# Designing a Minibinder against an FBD Domain-Containing Protein

The target is an FBD domain-containing protein from Brassicaceae, and the binder is a minibinder of 83 residues.

Target sequence: MGLHCVSNQGVFIDRNEVKVLEIYGYRGRDRELRQVTCFLREMRFLQVMKVEIDADDDNKKLQLINHLLALPIRSSKFQIQFL

Starting binder sequence: MKVRFITPNGDPLFVTLSDGDDESKYKIIFYADDGSSIEVPAEEFRKMSKGERAKLFEELLKLFRRLSENFLEFLIDLAIITN

A model of the two together, with the target as the first chain:
């Protein structure tokens, strides 16, 4: 049995291995937008972000959707899907 | 707001970065693959000293044994940004 691990990096999942990110209960709070912005900046290989909007009415929901779609995107292969 | 990261191996990771409507009820929850979790009210998280955050990191490393240290550091930094 190999009981001695040499490195944490050799077998562990890194954030750059994440291709899909799912967000539930997005309400557009400032902290939530900062977190989403951080995901887009720091997860350079992310291909899909799936977002469930939690809004009180359709006008607010559309406002949040349009805001997220207006965020700067570095790759034409990246997409946001709304659940 | 809950966030789910989809890794190449297909195992989901859930992290709740914003929970509840009231700032006094807001808490940060880290969920592991085995169903165990670590919960910190946001106000306590904001007040943590450098030493208290280091102890939390060590606890999270024991819980999230499949994640690289860089990924776990990213999750902790993300939670701090909301404060």

The structures are computer models, and each statement about binding is likewise a prediction, resting on a computed judgement of the modelled interface and not on any measurement.

## The arginine-facing loop and helix 3

The first step makes two mutations in the starting binder, D21I/F71Y. Binder Asp21 sits in a loop and forms salt bridges with target Arg27 and Arg29. Binder Phe71, on helix 3, packs against target Ile13, Asp14, Arg15, Val18 and Met43. Predicted affinity falls sharply, so the starting binder remains the parent. The model gives no reliable placement for either new side chain. Ile21 cannot pair with the arginines' charge, and Tyr71 brings a polar hydroxyl to a largely greasy contact; either may contribute, and the step cannot separate them.

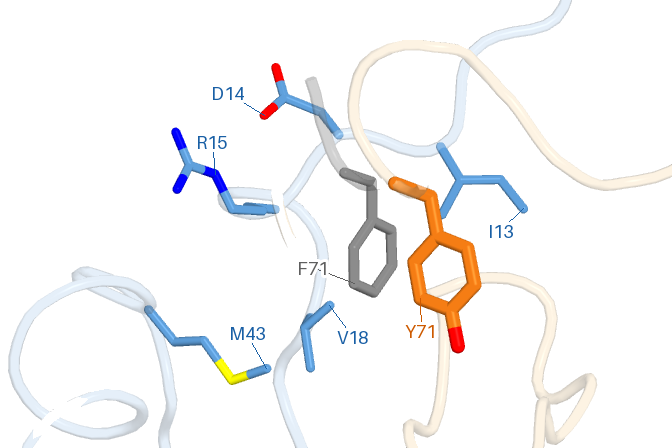
Close-up of F71Y, with the old side chain in gray, the new one in orange and target residues Ile13, Asp14, Arg15, Val18 and Met43 in blue. Only one of the repeated predictions is pictured each time, with dashes for its possible hydrogen bonds; only those that persist from model to model count as bonds in the text.

The next step is E23F. In the parent, binder Glu23 reaches from a loop to form a salt bridge with target Arg31. Computed binding goes down, and the mutation is not kept. Phe23 finds no lasting contact on the target. Binder Tyr26 gains a hydrogen bond to Arg31, but Ser18 loses its hydrogen bond to target Arg29. The likely reason is charge: phenylalanine cannot replace glutamate's pairing with an arginine.

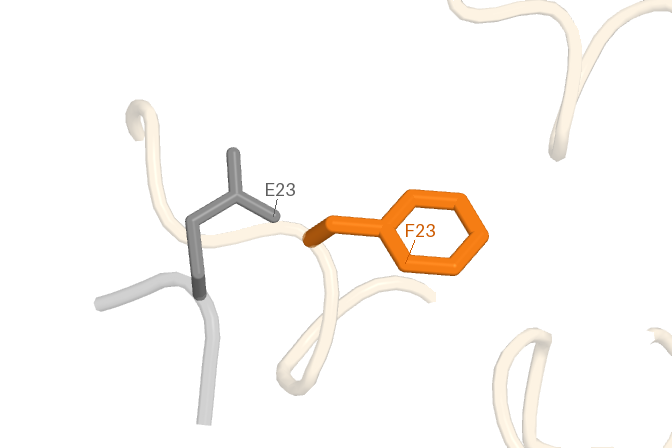
Close-up of E23F, with the old binder laid onto the new pose and no target residue close enough to be drawn.

K2R/F74A changes both ends of the interface. Binder Lys2, on strand 1, shares backbone hydrogen bonds with target Tyr24. Binder Phe74, on helix 3, packs on target Arg15, Cys38, Phe39, Glu42 and Met43. The result is a predicted loss, and the parent stands. Arg2 keeps the backbone pairing, while Ala74 touches only target Ile13 and the whole pose shifts. Alanine is probably too small to cover what phenylalanine covered, though a share for K2R cannot be excluded.

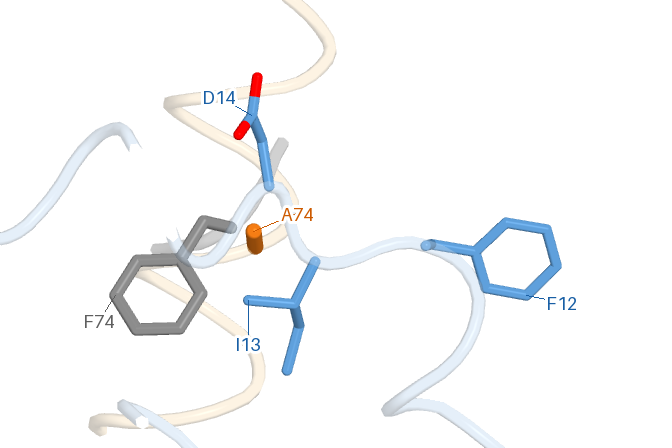
Close-up of F74A, with the old binder laid onto the new pose and target residues Phe12, Ile13 and Asp14 drawn.

## Strand 1 and the neighboring loop

V3L/R46Y pairs a strand position with one on helix 1. Binder Val3 packs on target Leu21 and Phe39; binder Arg46 lies near target Arg31, a like charge. Predicted affinity is much lower, and the parent is unchanged. With no dependable pose for the mutant, there are no new contacts to read. Simple chemistry does not explain the drop either, since leucine is still greasy and tyrosine removes a like charge.

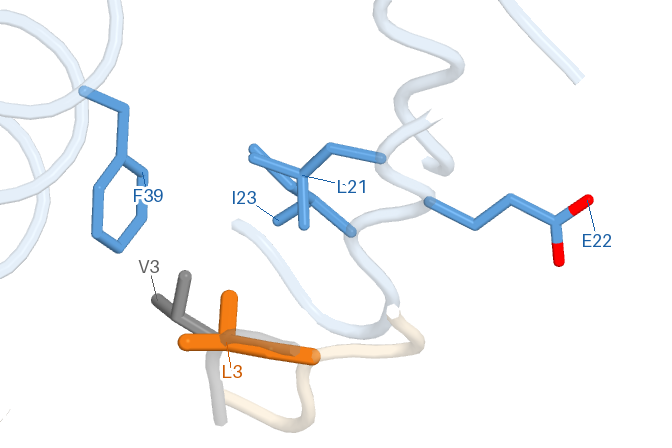
Close-up of V3L, with target residues Leu21, Glu22, Ile23 and Phe39 drawn.

M1N/V3K alters two neighbors on the same strand. Binder Met1 packs on target Ile23, Glu32 and Gln35, and Val3 on Leu21 and Phe39 as before. Computed binding goes down by a wide margin; the parent is retained. Again the modelled pose is too uncertain to yield contacts. A plausible reason is polarity: asparagine and lysine are poor replacements for greasy side chains facing greasy target residues.

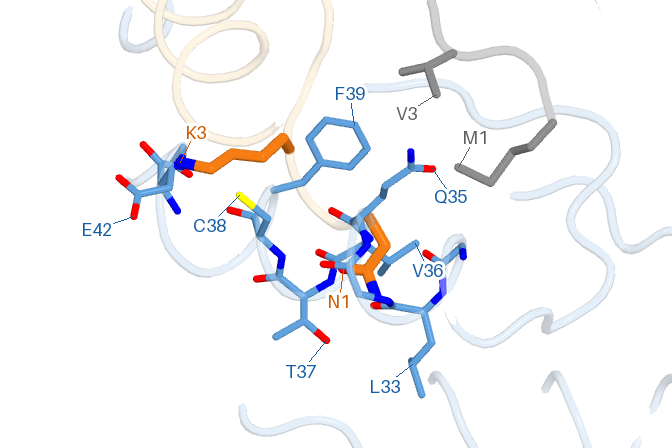
Close-up of M1N/V3K, with the variant laid onto the earlier design's pose and target residues including Glu32, Gln35, Phe39 and Met43 drawn.

V3E/G20K returns to Val3 and adds binder Gly20, a loop residue whose backbone hydrogen-bonds to target Arg29. This step brings a predicted loss, and neither mutation is carried forward. Glu3 still packs on target Leu21 and Phe39, but Lys20 has no stable contact. The salt bridge from binder Glu23 to target Arg31 also disappears. Lysine's positive charge probably sits badly near the target's arginines, and glutamate's charge may add to the cost.

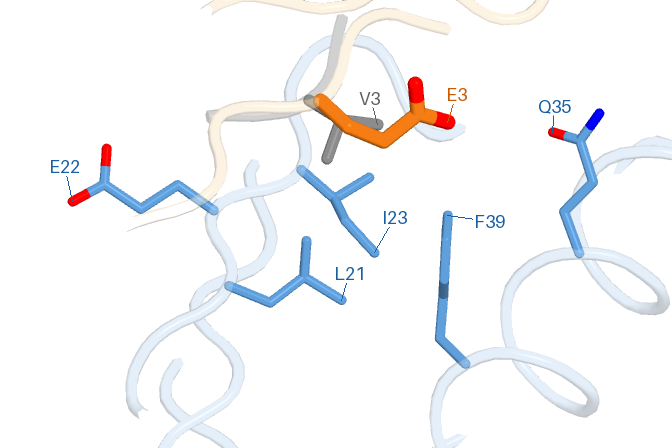
Close-up of V3E, with target residues Leu21, Glu22, Ile23, Gln35 and Phe39 drawn.

G20A takes the same loop glycine and adds a single methyl group. The parent's Gly20 offers target Arg29 a backbone hydrogen bond. Here predicted affinity increases, and the binder with Ala20 becomes the new parent. Ala20 keeps the backbone bond. Elsewhere, Ser18 loses its hydrogen bond to Arg29 and Phe71 its packing on target Met43, so the contacts do not explain the gain.

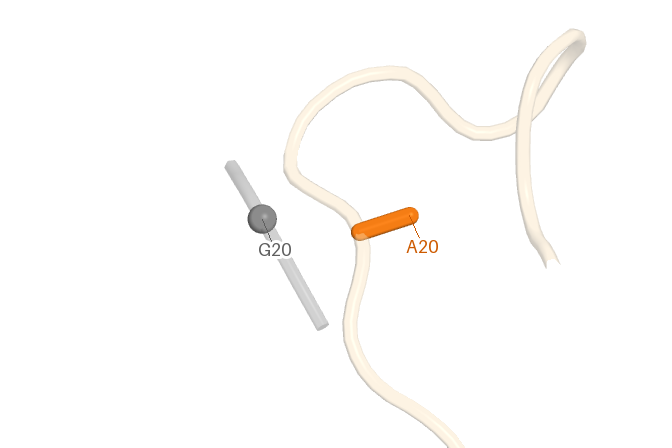
Close-up of G20A, with no target residue close enough to be drawn.

R4Q/F5I acts at the middle of strand 1. Binder Arg4 makes backbone hydrogen bonds, packing and a salt bridge, all with target Glu22. Binder Phe5 packs on target Val18, Leu21, Phe39 and Met43. A large predicted loss follows, leaving the Ala20 parent in place. Gln4 holds only the backbone bonds, and Ile5 reaches only Val18 and Met43. Lost charge pairing and a smaller side chain both offer likely reasons, but their shares are unknown.

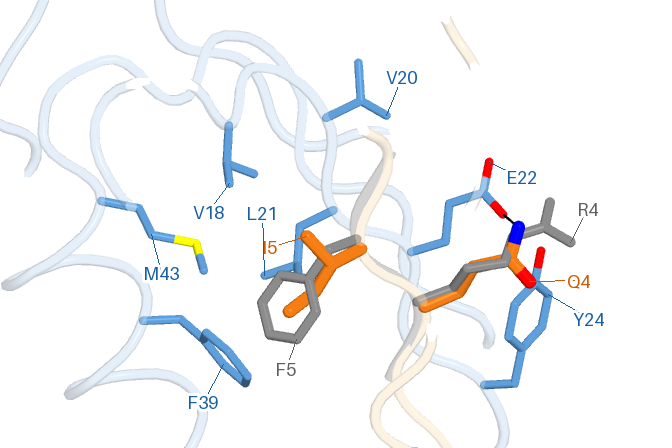
Close-up of R4Q/F5I, with target residues Val18, Val20, Leu21, Glu22, Tyr24, Phe39 and Met43 drawn.

## The turn after strand 1

N9D concerns a loop residue, binder Asn9, with no steady contact on the target. Predicted affinity nevertheless drops steeply, and the parent is kept. Asp9 makes no steady contact either, yet the pose shifts: binder Arg66 and Ser68 lose their backbone hydrogen bonds with target Ile13. The local contacts do not say why. The mutation adds a negative charge, but how that would move the binder is unclear.

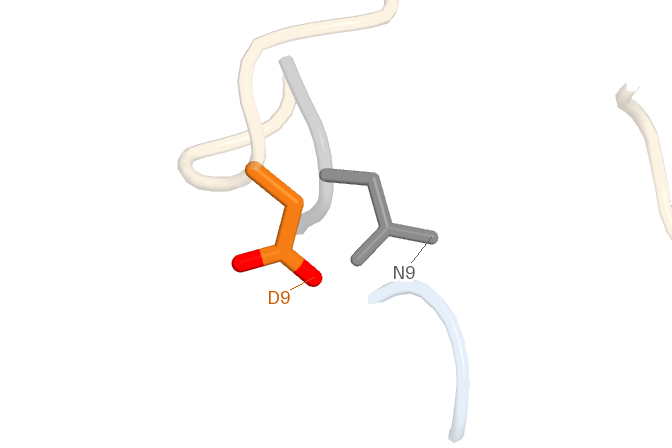
Close-up of N9D, with no target residue close enough to be drawn.

P8L lies one residue earlier, where binder Pro8 packs on target Glu17. Computed binding is essentially unchanged, and the parent keeps Pro8. Leu8 packs on target Lys19 instead. Binder Ile6 gains a backbone hydrogen bond with Lys19, while Met1 loses its contact with target Ile23. Such gains and losses may roughly cancel.

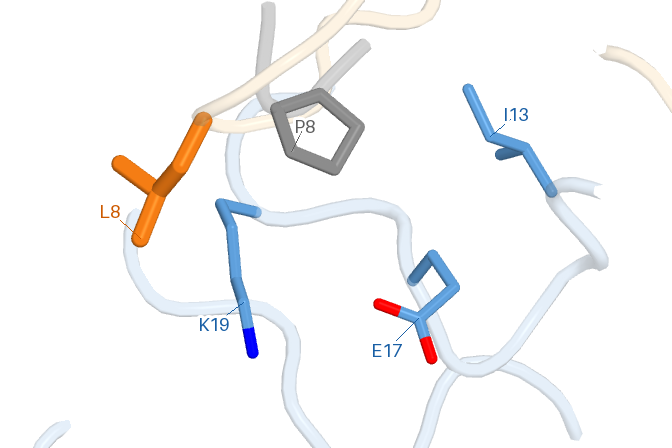
Close-up of P8L, with target residues Ile13, Glu17 and Lys19 drawn.

## The core of strand 1

V3M/R4L changes two adjacent residues: Val3, on target Leu21 and Phe39, and Arg4, with its salt bridge to target Glu22. Predicted affinity is far lower than the parent's, so both mutations are dropped. Met3 keeps Phe39 but not Leu21. Leu4 retains the backbone bonds and packing on Glu22 without the salt bridge. The missing positive charge is a likely part of the loss, with V3M possibly adding to it.

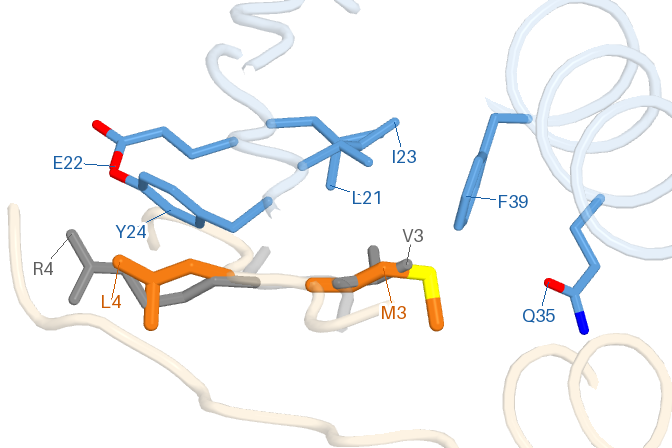
Close-up of V3M/R4L, with target residues Leu21, Glu22, Ile23, Tyr24, Gln35 and Phe39 drawn.

F5Y/Y26R combines the strand's Phe5, packed on target Val18, Leu21, Phe39 and Met43, with loop residue Tyr26, packed on target Arg31. Computed binding goes down heavily; the parent does not change. Tyr5 retains only Leu21 and Met43, Arg26 sits near Arg31, and the pose shifts. A polar hydroxyl in a greasy site and two like charges close together are both plausible causes.

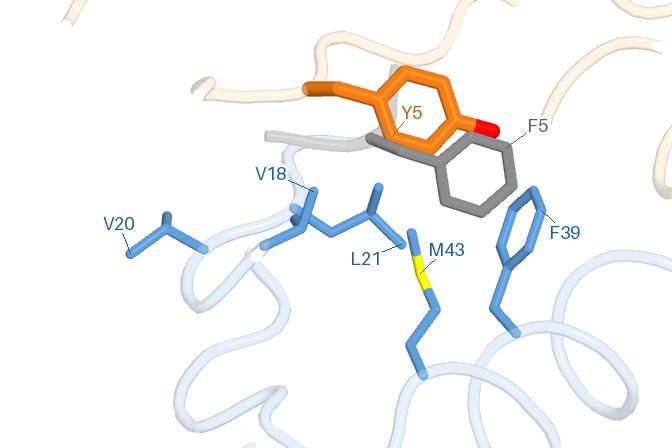
Close-up of F5Y, with target residues Val18, Val20, Leu21, Phe39 and Met43 drawn.

F5M/E23W tests another greasy side chain at position 5 and another aromatic one at position 23, where Glu23 pairs with target Arg31. The prediction is a large loss, and the parent remains. Met5 touches all four of Phe5's target residues, whereas Trp23 has no lasting contact. The lost salt bridge may contribute, but the contacts leave much of the drop unexplained.

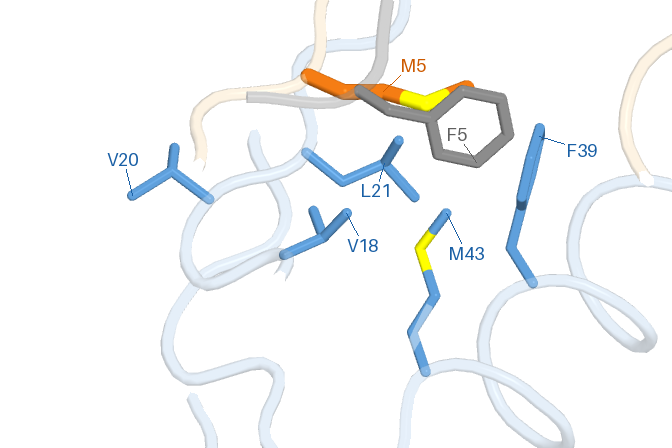
Close-up of F5M, with target residues Val18, Val20, Leu21, Phe39 and Met43 drawn.

F5S changes Phe5 alone, removing the side chain that packs on Val18, Leu21, Phe39 and Met43 of the target. Predicted affinity decreases greatly, and Phe5 stays in the parent. No trustworthy pose emerges, so the contacts of Ser5 cannot be read. Serine is small and polar, a likely mismatch for this greasy patch.

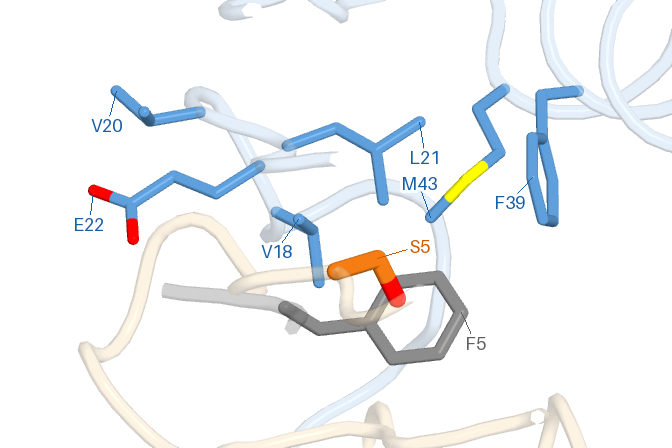
Close-up of F5S, with the variant laid onto the earlier design's pose and target residues Val18, Val20, Leu21, Glu22, Phe39 and Met43 drawn.

## Around helix 3

L67F/T82S changes the loop before helix 3 and the loop near the chain's end. Binder Leu67 packs on target Ile13. Binder Thr82 packs on target Arg34 and Gln35, and its backbone hydrogen-bonds to Arg34. There is a large predicted gain, and the double mutant becomes the parent. Phe67 still packs on Ile13, while Ser82 has no stable contact. Binder Thr7 now packs on target Glu17 and Val18, and Ile6 gains a backbone hydrogen bond with Lys19. Phenylalanine's larger greasy surface may help, but this step does not isolate it from T82S.

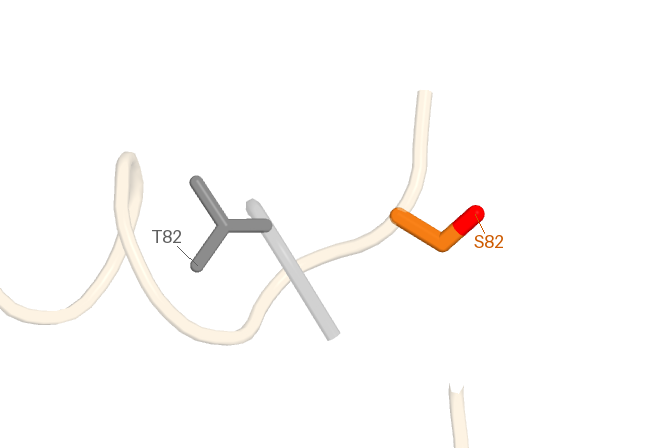
Close-up of T82S, with the old binder laid onto the new pose and no target residue close enough to be drawn.

F71L revisits helix 3, where Phe71 packs on target Ile13, Asp14, Arg15, Val18 and Met43. Predicted affinity is much lower with this mutation, so the parent keeps Phe71. Leu71 has only a slight contact with Arg15, and binder Thr7 loses Glu17 and Val18. Leucine is greasy too, so the likely lack is the size and flat aromatic face of phenylalanine.

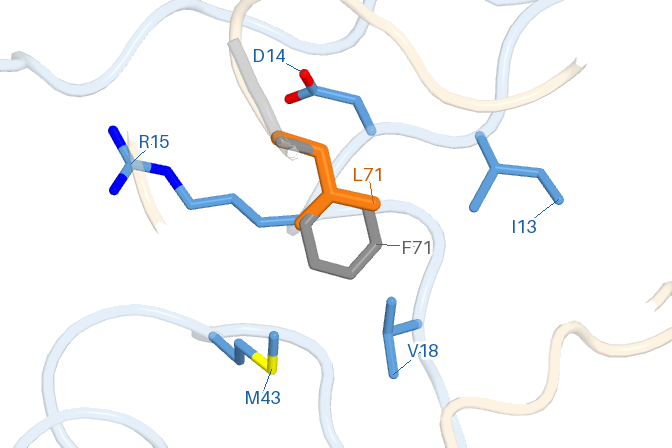
Close-up of F71L, with target residues Ile13, Asp14, Arg15, Val18 and Met43 drawn.

A79I enlarges a small residue farther along the helix. Binder Ala79 makes a backbone hydrogen bond to target Arg31. Computed binding goes down by a large amount, and Ala79 is retained. The backbone bond is gone, and Ile79 only grazes target Gln35. The added bulk probably disturbs a close approach.

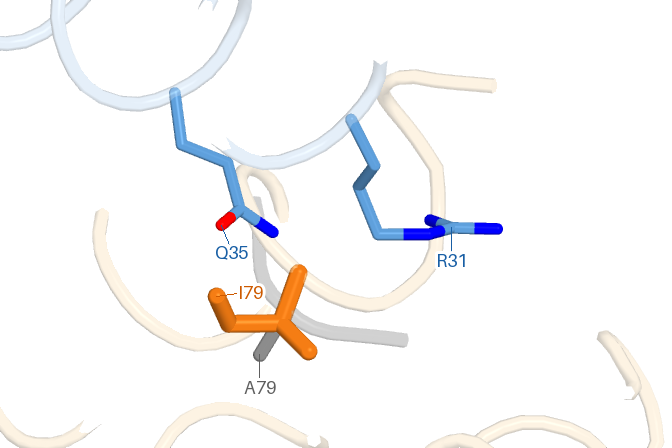
Close-up of A79I, with target residues Arg31 and Gln35 drawn.

F67I changes the parent's Phe67, which packs on target Ile13. The outcome is another steep predicted loss, and Phe67 stays. Ile67 makes only light contact with target Phe12 and Ile13. Thr7's packing on Glu17 and Val18 disappears, as does Ile6's backbone bond with Lys19. Isoleucine is smaller and not aromatic, which likely leaves Ile13 less well covered.

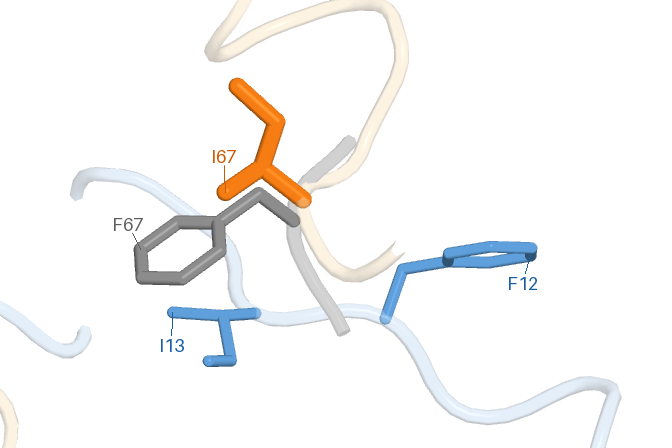
Close-up of F67I, with target residues Phe12 and Ile13 drawn.

A20D/I76L alters two binder residues, Ala20 in the loop and Ile76 on helix 3, neither with a steady target contact in the parent. Predicted affinity is lower, and both mutations are set aside. Asp20 and Leu76 remain without steady contacts, and Thr7 loses target Val18. That small change hardly accounts for the result, even though an acid near arginines might look promising.

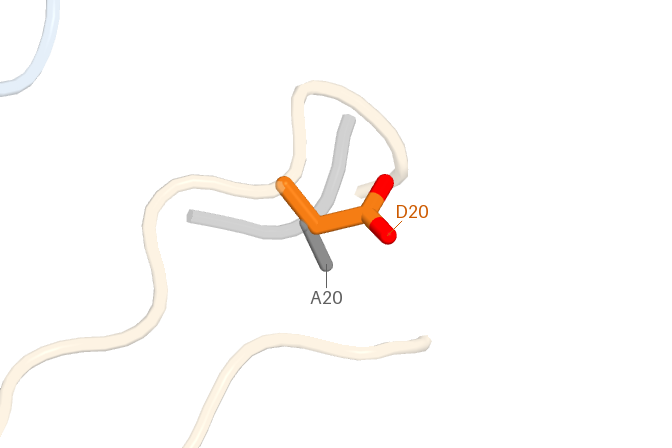
Close-up of A20D, with no target residue close enough to be drawn.

## The resulting binder

The best design overall is the parent carrying G20A, L67F and T82S. Its predicted affinity is far higher than the starting binder's.

Final binder sequence: MKVRFITPNGDPLFVTLSDADDESKYKIIFYADDGSSIEVPAEEFRKMSKGERAKLFEELLKLFRRFSENFLEFLIDLAIISN

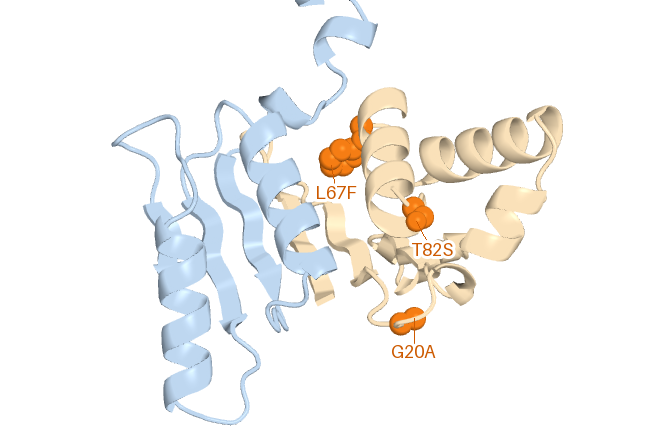
The whole final complex, with the target in pale blue, the binder in pale orange and the side chains that differ from the start as orange spheres.

## What this target wants from a binder

The predictions favor a greasy, partly aromatic face on the binder. Phe5 is the clearest case: serine alone costs a great deal, and isoleucine, tyrosine and methionine all fare badly in combination with other mutations. Phe71 needs its aromatic ring, since leucine alone is a large loss; tyrosine also fails, though alongside D21I. Phe67 is favored over isoleucine, while its advantage over leucine remains tied to T82S. Phe74 probably needs its bulk, and Ala79 its smallness.

On strand 1, Val3 is best left alone: every replacement tried accompanies a loss, but always with a second mutation. Arg4 suits target Glu22, and both neutral replacements lose the salt bridge, again in mixed steps.

Near the target's arginines, the predictions favor acids such as Asp21 and disfavor added positive charge. Glu23 is preferred over phenylalanine, though the final model shows no steady contact for it. At position 20, small alanine does best; lysine and aspartate appear only in losing pairs. Finally, Asn9 shows that a residue without target contacts can still matter, so a silent position is not automatically free to change.